# Fitting a minibinder to the D3 protein of Ermolyevavirinae

The surface that this binder covered on the D3 protein of Ermolyevavirinae had two main parts. One was a largely polar helical patch in the N-terminal half, with exposed lysine, asparagine and arginine side chains. The other was a more hydrophobic face formed by the C-terminal helices and their adjoining loops. The binder was a 78-residue miniprotein with four strands.

Target sequence: MSKNIWTDELRKEAVDMYLERIAEYDEDKQSAFSTEVVAGIAEELQMAKNSVRVILQKATRPDGTPVYIKAKAAPKAKAAGATSGAAGKKVSKADAHAELVSALKDHGAEVSDELMEVIEKMTGKAAQLIAEAIRSPSAE

Starting binder: HFDYDKFEYLESKHFTLKMKKGSKDITLNLDVDFYRDKKGRPLMDIFAEFFIYNKKTGKSSYRELFISGYPNGDDDDN

Co-folded model of the target and the binder:
Amino acid sequence: MSKNIWTDELRKEAVDMYLERIAEYDEDKQSAFSTEVVAGIAEELQMAKNSVRVILQKATRPDGTPVYIKAKAAPKAKAAGATSGAAGKKVSKADAHAELVSALKDHGAEVSDELMEVIEKMTGKAAQLIAEAIRSPSAE
Amino acid sequence: HFDYDKFEYLESKHFTLKMKKGSKDITLNLDVDFYRDKKGRPLMDIFAEFFIYNKKTGKSSYRELFISGYPNGDDDDN
């Protein structure tokens, strides 16, 4: 039996659960709890967490406003978008993985064996983008 | 786009990593879901969210990346 099969009923249920549960938090704290709410919904519906996120991100309320709550802080000095330069650039997968590990360690994170296993399975693109975000964080 | 109806869910992993760069505190939350397609190939969804706080300026920012792909294969074009 395959898992993670969405129906219109399940999509509606996920959205309703999210709206009800996220509303229990103050508006300026909702973005800090969005991931926890998603995790609870995914567990209860027995769905993959990121598929729940995709459902919620595509959902709108009846008045057309978005359902999903992003972080409350307005994006500051966004990297002007122009530096998402991974488009059109290729690095070896191994080099991208090594760079991500280096970026984590250089900035004080421990790279557990479990995390290392995940990093070794990432695409080079994913590792490169995450490393870039660590090395060039916004917030001035 | 990722069509979850066609993939077998395997497991999820979550990491919270705290880092510093100069006056900036960085918290990275990493949610990783593993799937298998109908041909048995492994797939991975990655949600990475960054909370950044600059202690020198008092400013904050948020960034997220949502990346899917085959860990060992070429991405399909389109």

All structures and outcomes described here were computed predictions, and none was measured in an experiment. Each candidate was made by mutating the current lead, initially the starting binder, and was compared with it. Mutations were carried forward only when a candidate took over the lead.

## K21R + K38E

Binder K21 lay against target H107, R135 and P137 and hydrogen-bonded to the R135 backbone, while binder K38 had no lasting contact. The pair was predicted to be tolerated, and the lead was unchanged. R21 added a hydrogen bond to target H107 but brought its positive charge close to R135, so the two effects may have cancelled.

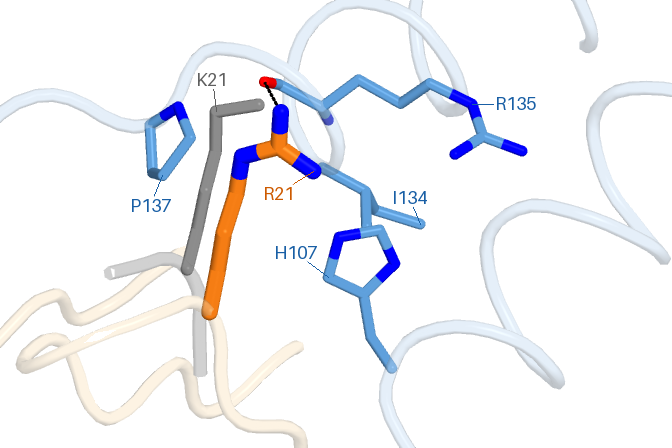
K21R is shown beside target H107, R135 and P137, with the old side chain in gray, the new one in orange and target residues in blue. Each close-up shows one of several predicted models, with close polar atoms joined by dashes; a bond that most other predictions lack is treated as absent in the text.

## D33E + F66H

On binder strand 2, D33 touched target N50 and hydrogen-bonded to its backbone. On strand 4, F66 rested on target N50 and V54. This candidate ranked better and became the current lead.

E33 bonded to the backbones of both target K49 and N50 and touched A48, probably because its extra methylene gave the carboxylate more reach. H66 only grazed target V54, while binder F47 gained contact with target N50 and V54, and binder D45 gained a hydrogen bond to N50. Either mutation could have contributed.

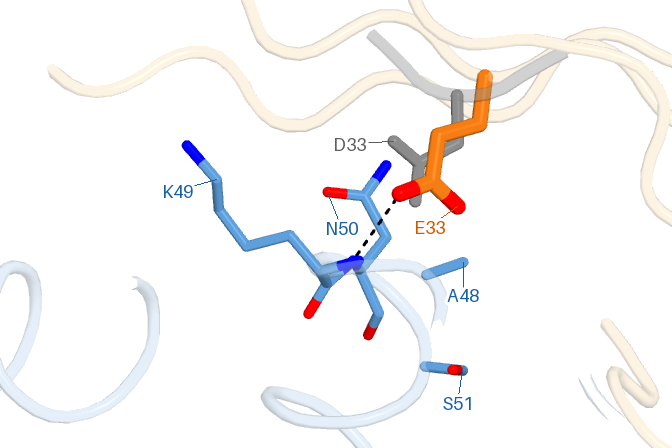
D33E is shown with target A48, K49, N50 and S51.

## L17T + D45G

Binder L17, on strand 1, sat against target A109 and L115, and binder D45, on strand 3, hydrogen-bonded to target N50. The predicted effect was negative. The shorter T17 no longer reached L115, and G45 lost the bonds to N50. Reduced hydrophobic contact, lost polar bonds or glycine's flexibility within a strand could each have been responsible.

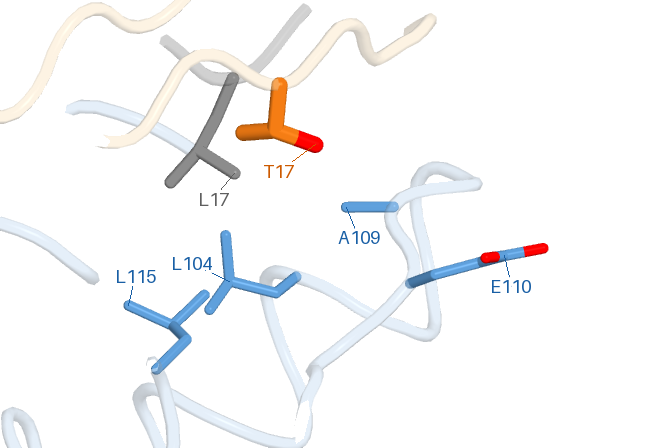
L17T appears among target L104, A109, E110 and L115.

## I52V + D75A

Binder I52, on strand 3, contacted target P137 and A139, while its loop residue D75 brushed target T123 and K125. The candidate ranked level with the current lead. V52 retained P137 alone and A75 had no steady partner, suggesting that the lost contacts mattered little.

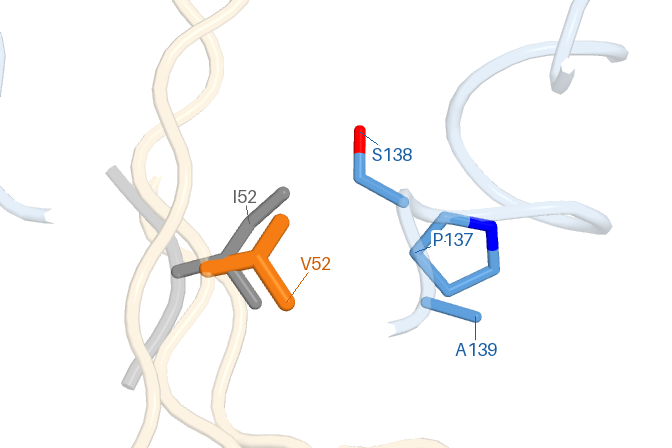
I52V is drawn next to target P137, S138 and A139.

## F34W + L65F

Binder F34 only skimmed target V118 and K121, and binder L65 lay on target L129 and I130. The larger side chains were predicted to be tolerated but were not retained. W34 settled against K121, and F65 exchanged I130 for target A133, apparently rearranging the packing without a net benefit.

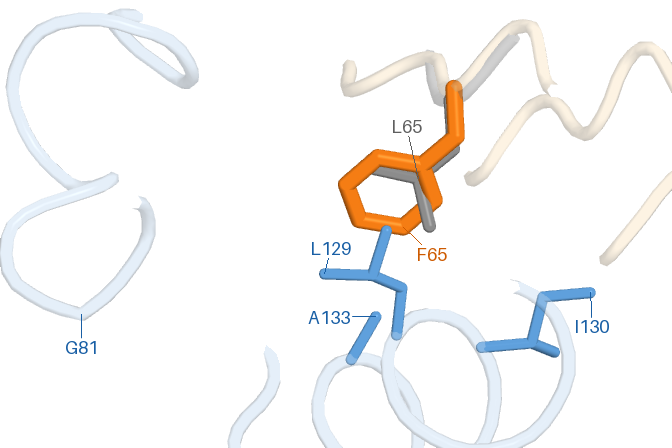
L65F is shown near target L129, I130 and A133.

## K21H + E33D

Binder K21 contacted target H107, R135 and P137, and binder E33 bonded to the backbones of target K49 and N50. This combination ranked worse. H21 preserved the lysine's contacts, but D33 lost the bond to K49, and binder D45 lost one to N50. The shortened acid was therefore the likelier cause.

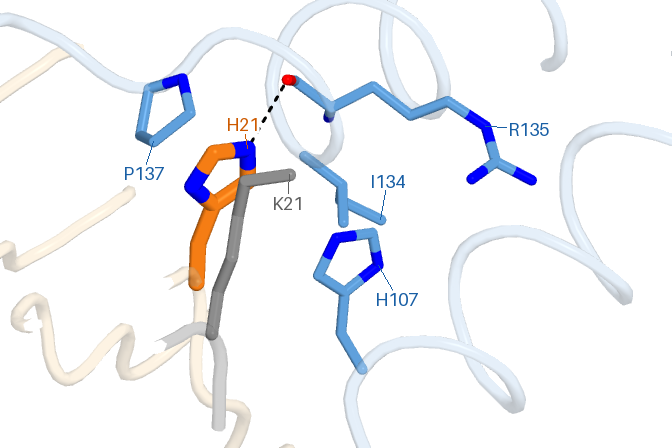
K21H appears with target H107, I134, R135 and P137.

## L17Y + D77E

Binder L17 touched target A109 and L115, and D77, in the binder's tail, touched target K125. The predicted effect was neutral. Y17 kept both partners, while E77 left K125. Set beside the earlier threonine, this suggested that position 17 could accept different shapes provided they reached L115.

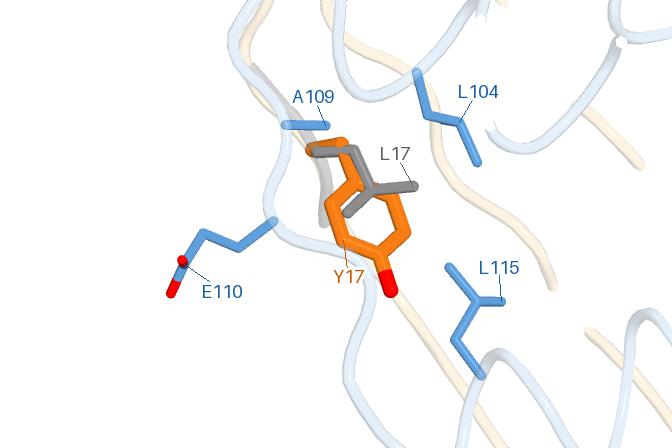
L17Y is drawn with target L104, A109, E110 and L115.

## E33R + E64K

Binder E33 held the target backbone at K49 and N50, and binder E64, on strand 4, hydrogen-bonded to target Q57. Reversing both charges was predicted to be damaging. Neither new residue found a stable partner, the binder shifted, and its Y4 came away from target N50, S51 and V54. A cation cannot replace a carboxylate as an acceptor for backbone NH groups, which may explain part of the loss.

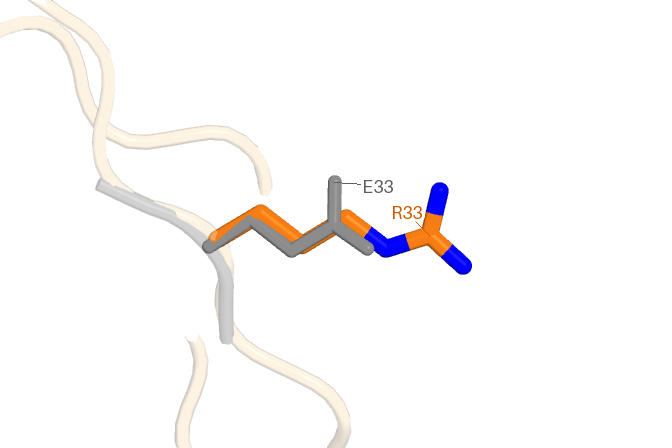
E33R is shown with the old binder overlaid on the new pose and no target residue near enough to draw.

## F47M + E49H

On binder strand 3, F47 covered target N50, R53 and V54, and binder E49 hydrogen-bonded to target T35. The candidate ranked worse. M47 lost V54, while H49 leaned on R53 and gave up the T35 bond. Losing either the broad aromatic face or an acid near the target's arginine could have been costly.

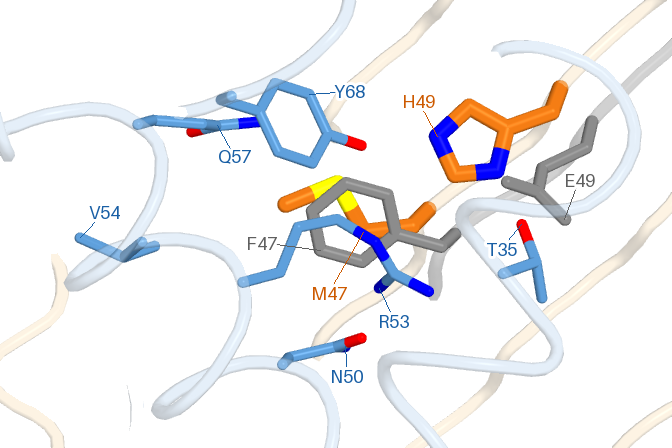
F47M and E49H appear with target T35, N50, R53 and V54.

## F34Y + P71V

Binder F34, on strand 2, made only glancing contact with target V118 and K121. The binder's loop residue P71 touched K121 and bonded through its backbone to target K93. The pair was predicted to be advantageous and joined D33E + F66H in the current lead.

Y34 and V71 both lay against K121. Binder N72 now made the backbone bond to K93 and added another to the K121 backbone, and binder M44 gained target V118. Removing proline's constraint may have let the loop fit more closely, although its contribution was not separated from the tyrosine's.

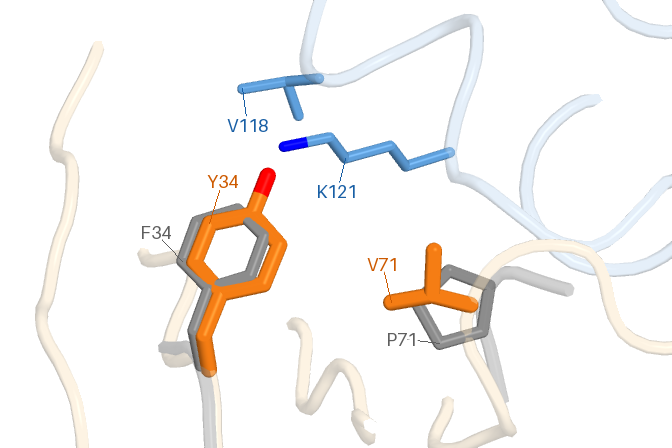
P71V and F34Y are shown beside target V118 and K121.

## K20R + G73A

Binder K20 shared a main-chain hydrogen bond with target H107, and binder G73 lightly touched target K93 and T123. The ranking was essentially unchanged. R20 kept the bond, as expected for an interaction that uses no side chain. A73 gained a backbone bond to K93 without evident benefit.

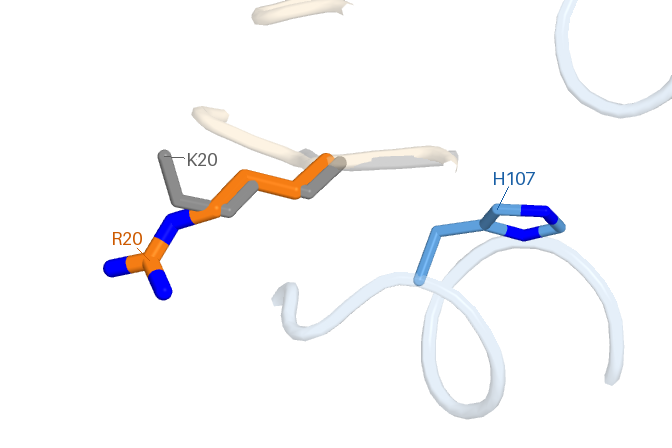
K20R is drawn with target H107.

## E8L + S68V

Neither E8 on binder strand 1 nor S68 on strand 4 had a persistent target contact. Their replacement was predicted to be tolerated. L8 and V68 also stayed clear of the target, so the added hydrophobic surface presumably had nothing to engage.

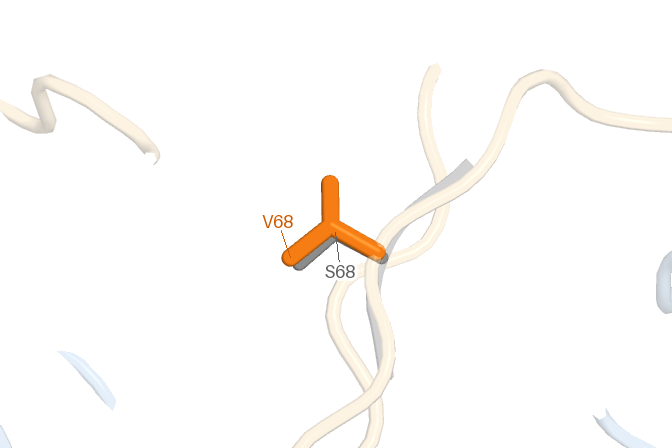
S68V is shown with no target residue close enough to draw.

## H1Q + E33D

The binder's terminal H1 had no regular partner, whereas its E33 touched target A48 and bonded to the K49 and N50 backbones. The predicted effect was negative. Q1 remained free, D33 retained only N50, and binder D45 again lost a bond to that asparagine. This second setback with aspartate strengthened the inference that glutamate's length mattered.

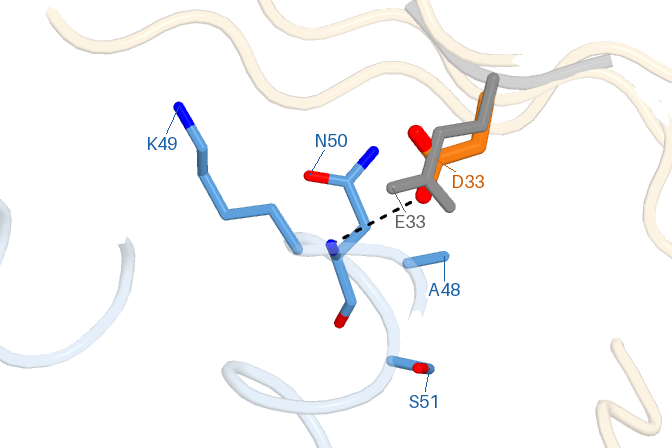
E33D appears beside target A48, K49, N50 and S51.

## Y35L + N72G

Binder Y35 grazed target N4, A48 and S51, and the backbone of binder N72 bonded to target K93 and K121. These mutations were predicted to be damaging. L35 lost the light contacts, and G72 kept only the K93 bond. Glycine may have loosened the loop, since binder D75 also lost its bond to the target K125 backbone, but Y35L could have shared the cost.

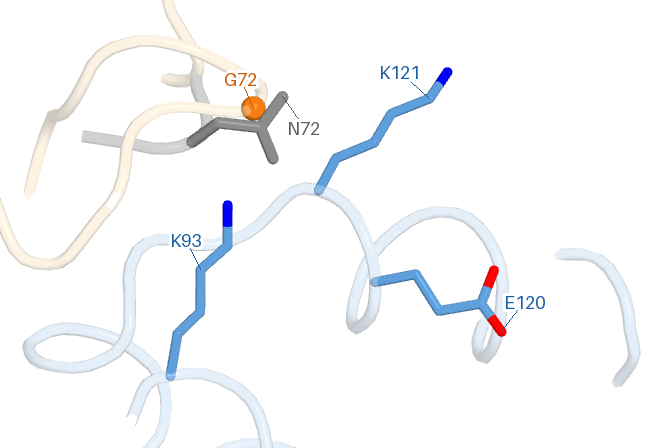
N72G is drawn with target K93, E120 and K121.

## F47M + Y62H

Binder F47 spanned target N50, R53 and V54, while binder Y62, on strand 4, rested on target A71. The candidate ranked worse. H62 still touched A71, but M47 kept only R53, pointing to the missing phenyl ring as the more probable cause.

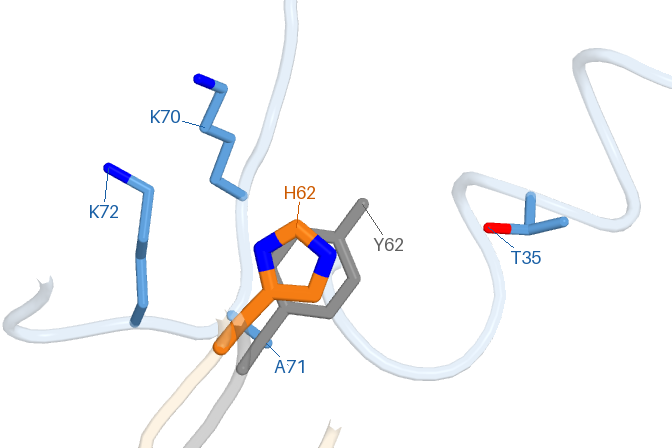
Y62H is shown near target T35, K70, A71 and K72.

## E33K + E64Y

Binder E33 bonded to the main chain of target K49 and N50, and binder E64 to target Q57. Here the predicted effect was negative. Both positions lost their contacts, and binder Y4 separated from target N50, S51 and V54. Lysine at position 33 seemed as poorly suited as arginine, though both candidates had also sacrificed the Q57 bond.

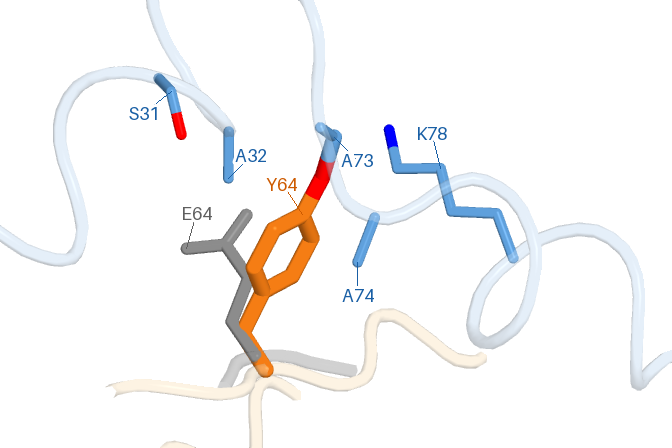
E64Y appears with target S31, A32, A73, A74 and K78, with the old binder overlaid on the new pose.

## I52Y + H66M

Binder I52 sat on target P137, and binder H66 scarcely reached target V54. The pair ranked worse. Y52 added a hydrogen bond to the target A133 backbone and M66 pressed against V54. However, binder F47 lost target N50 and V54, and binder E49 lost a salt bridge to target R53. The new contacts may have displaced more useful ones.

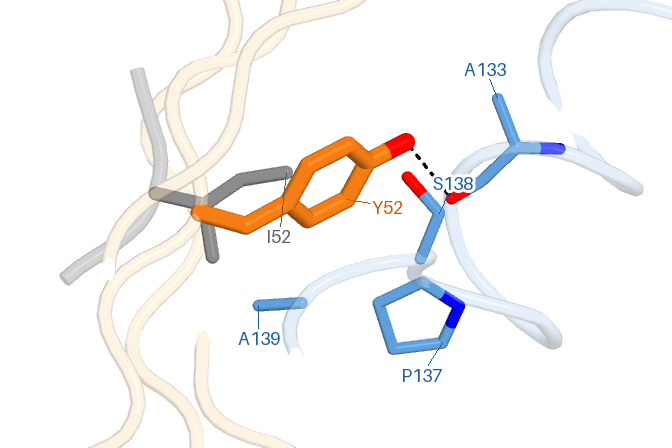
I52Y is drawn among target A133, P137, S138 and A139.

## D31K + D74N

Binder D31, on strand 2, formed salt bridges with target K49 and R53 and a backbone bond to N50. Binder D74 just brushed target T123. The mutations were predicted to be damaging. Neither new residue maintained a contact, and the binder moved on the target. Repulsion between K31 and the two basic target residues was the most plausible reason.

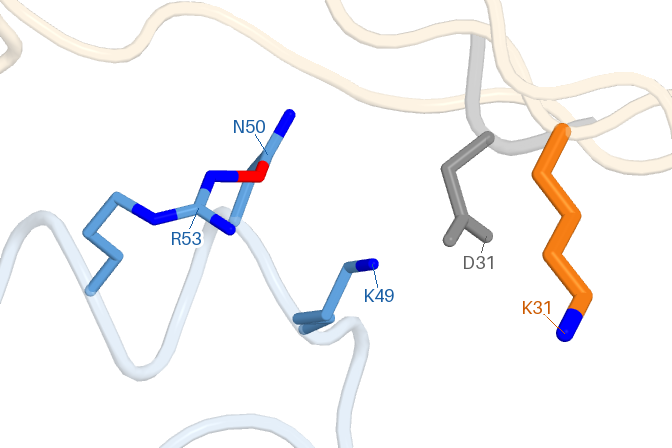
D31K is shown with target K49, N50 and R53.

## F47M + N54K

Binder F47 lay across target N50, R53 and V54, and binder N54, farther along strand 3, had marginal contact with target A139 and E140. This candidate ranked worse. K54 reached E140, but M47 again held only R53. Methionine had now accompanied a decline with three different partner mutations, which implicated it even though it was never tested alone.

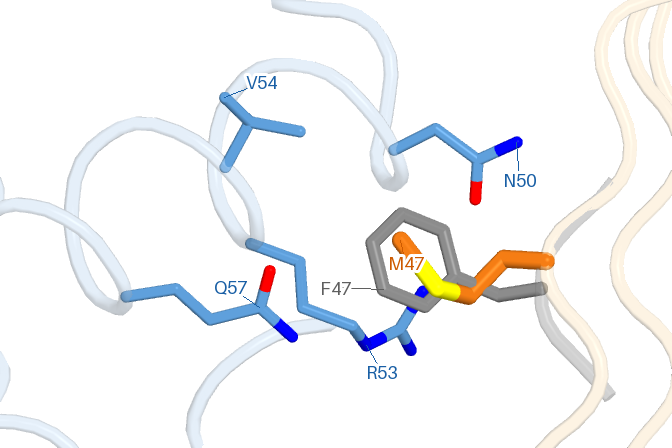
F47M appears beside target N50, R53, V54 and Q57.

## The resulting design and what the target favored

The best design carried D33E + F66H + F34Y + P71V. It ranked better than the starting binder, and its interface was predicted with confidence.

Final binder: HFDYDKFEYLESKHFTLKMKKGSKDITLNLDVEYYRDKKGRPLMDIFAEFFIYNKKTGKSSYRELHISGYVNGDDDDN

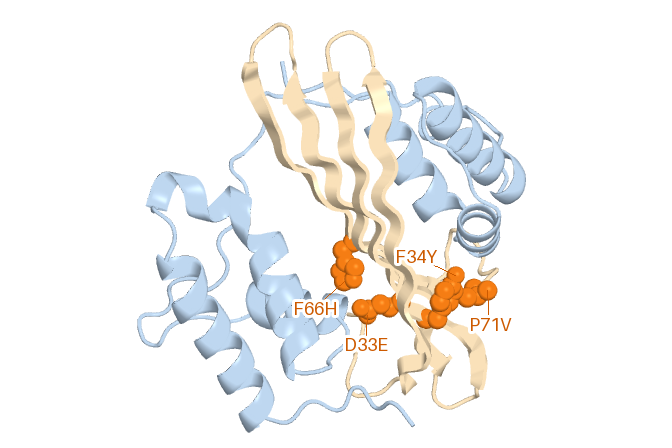
The whole final complex shows the target in pale blue, the binder in pale orange and the side chains that differ from the start as orange spheres.

At the polar patch, the predictions favored acids arranged around an aromatic ring. Binder D31 paired with target K49 and R53, and binder E49 with target R53 and T35. Glutamate at binder position 33 reached a backbone site that aspartate missed, while binder D45 and E64 bonded to target N50 and Q57, respectively. Binder F47 covered target N50, R53 and V54, and did so more fully in designs with histidine at position 66 than in those with phenylalanine or methionine.

On the C-terminal helices, the favored designs presented hydrophobic side chains at binder positions 15, 17, 19, 44, 46, 50, 65 and 67. Of these, only 17 and 65 were varied, and both accepted aromatic residues. Binder Y34 and V71 rested against target K121, supported by the backbone bonds of binder N72.

The predictions argued against positive charge at binder positions 31 and 33, a shorter acid at 33 and methionine at 47. With less certainty, they also disfavored glycine at 45 or 72 and a small polar residue at 17. Extra contacts at the margins brought no clear predicted gain, and candidates that disturbed the network around target K49, N50 and R53 ranked worse.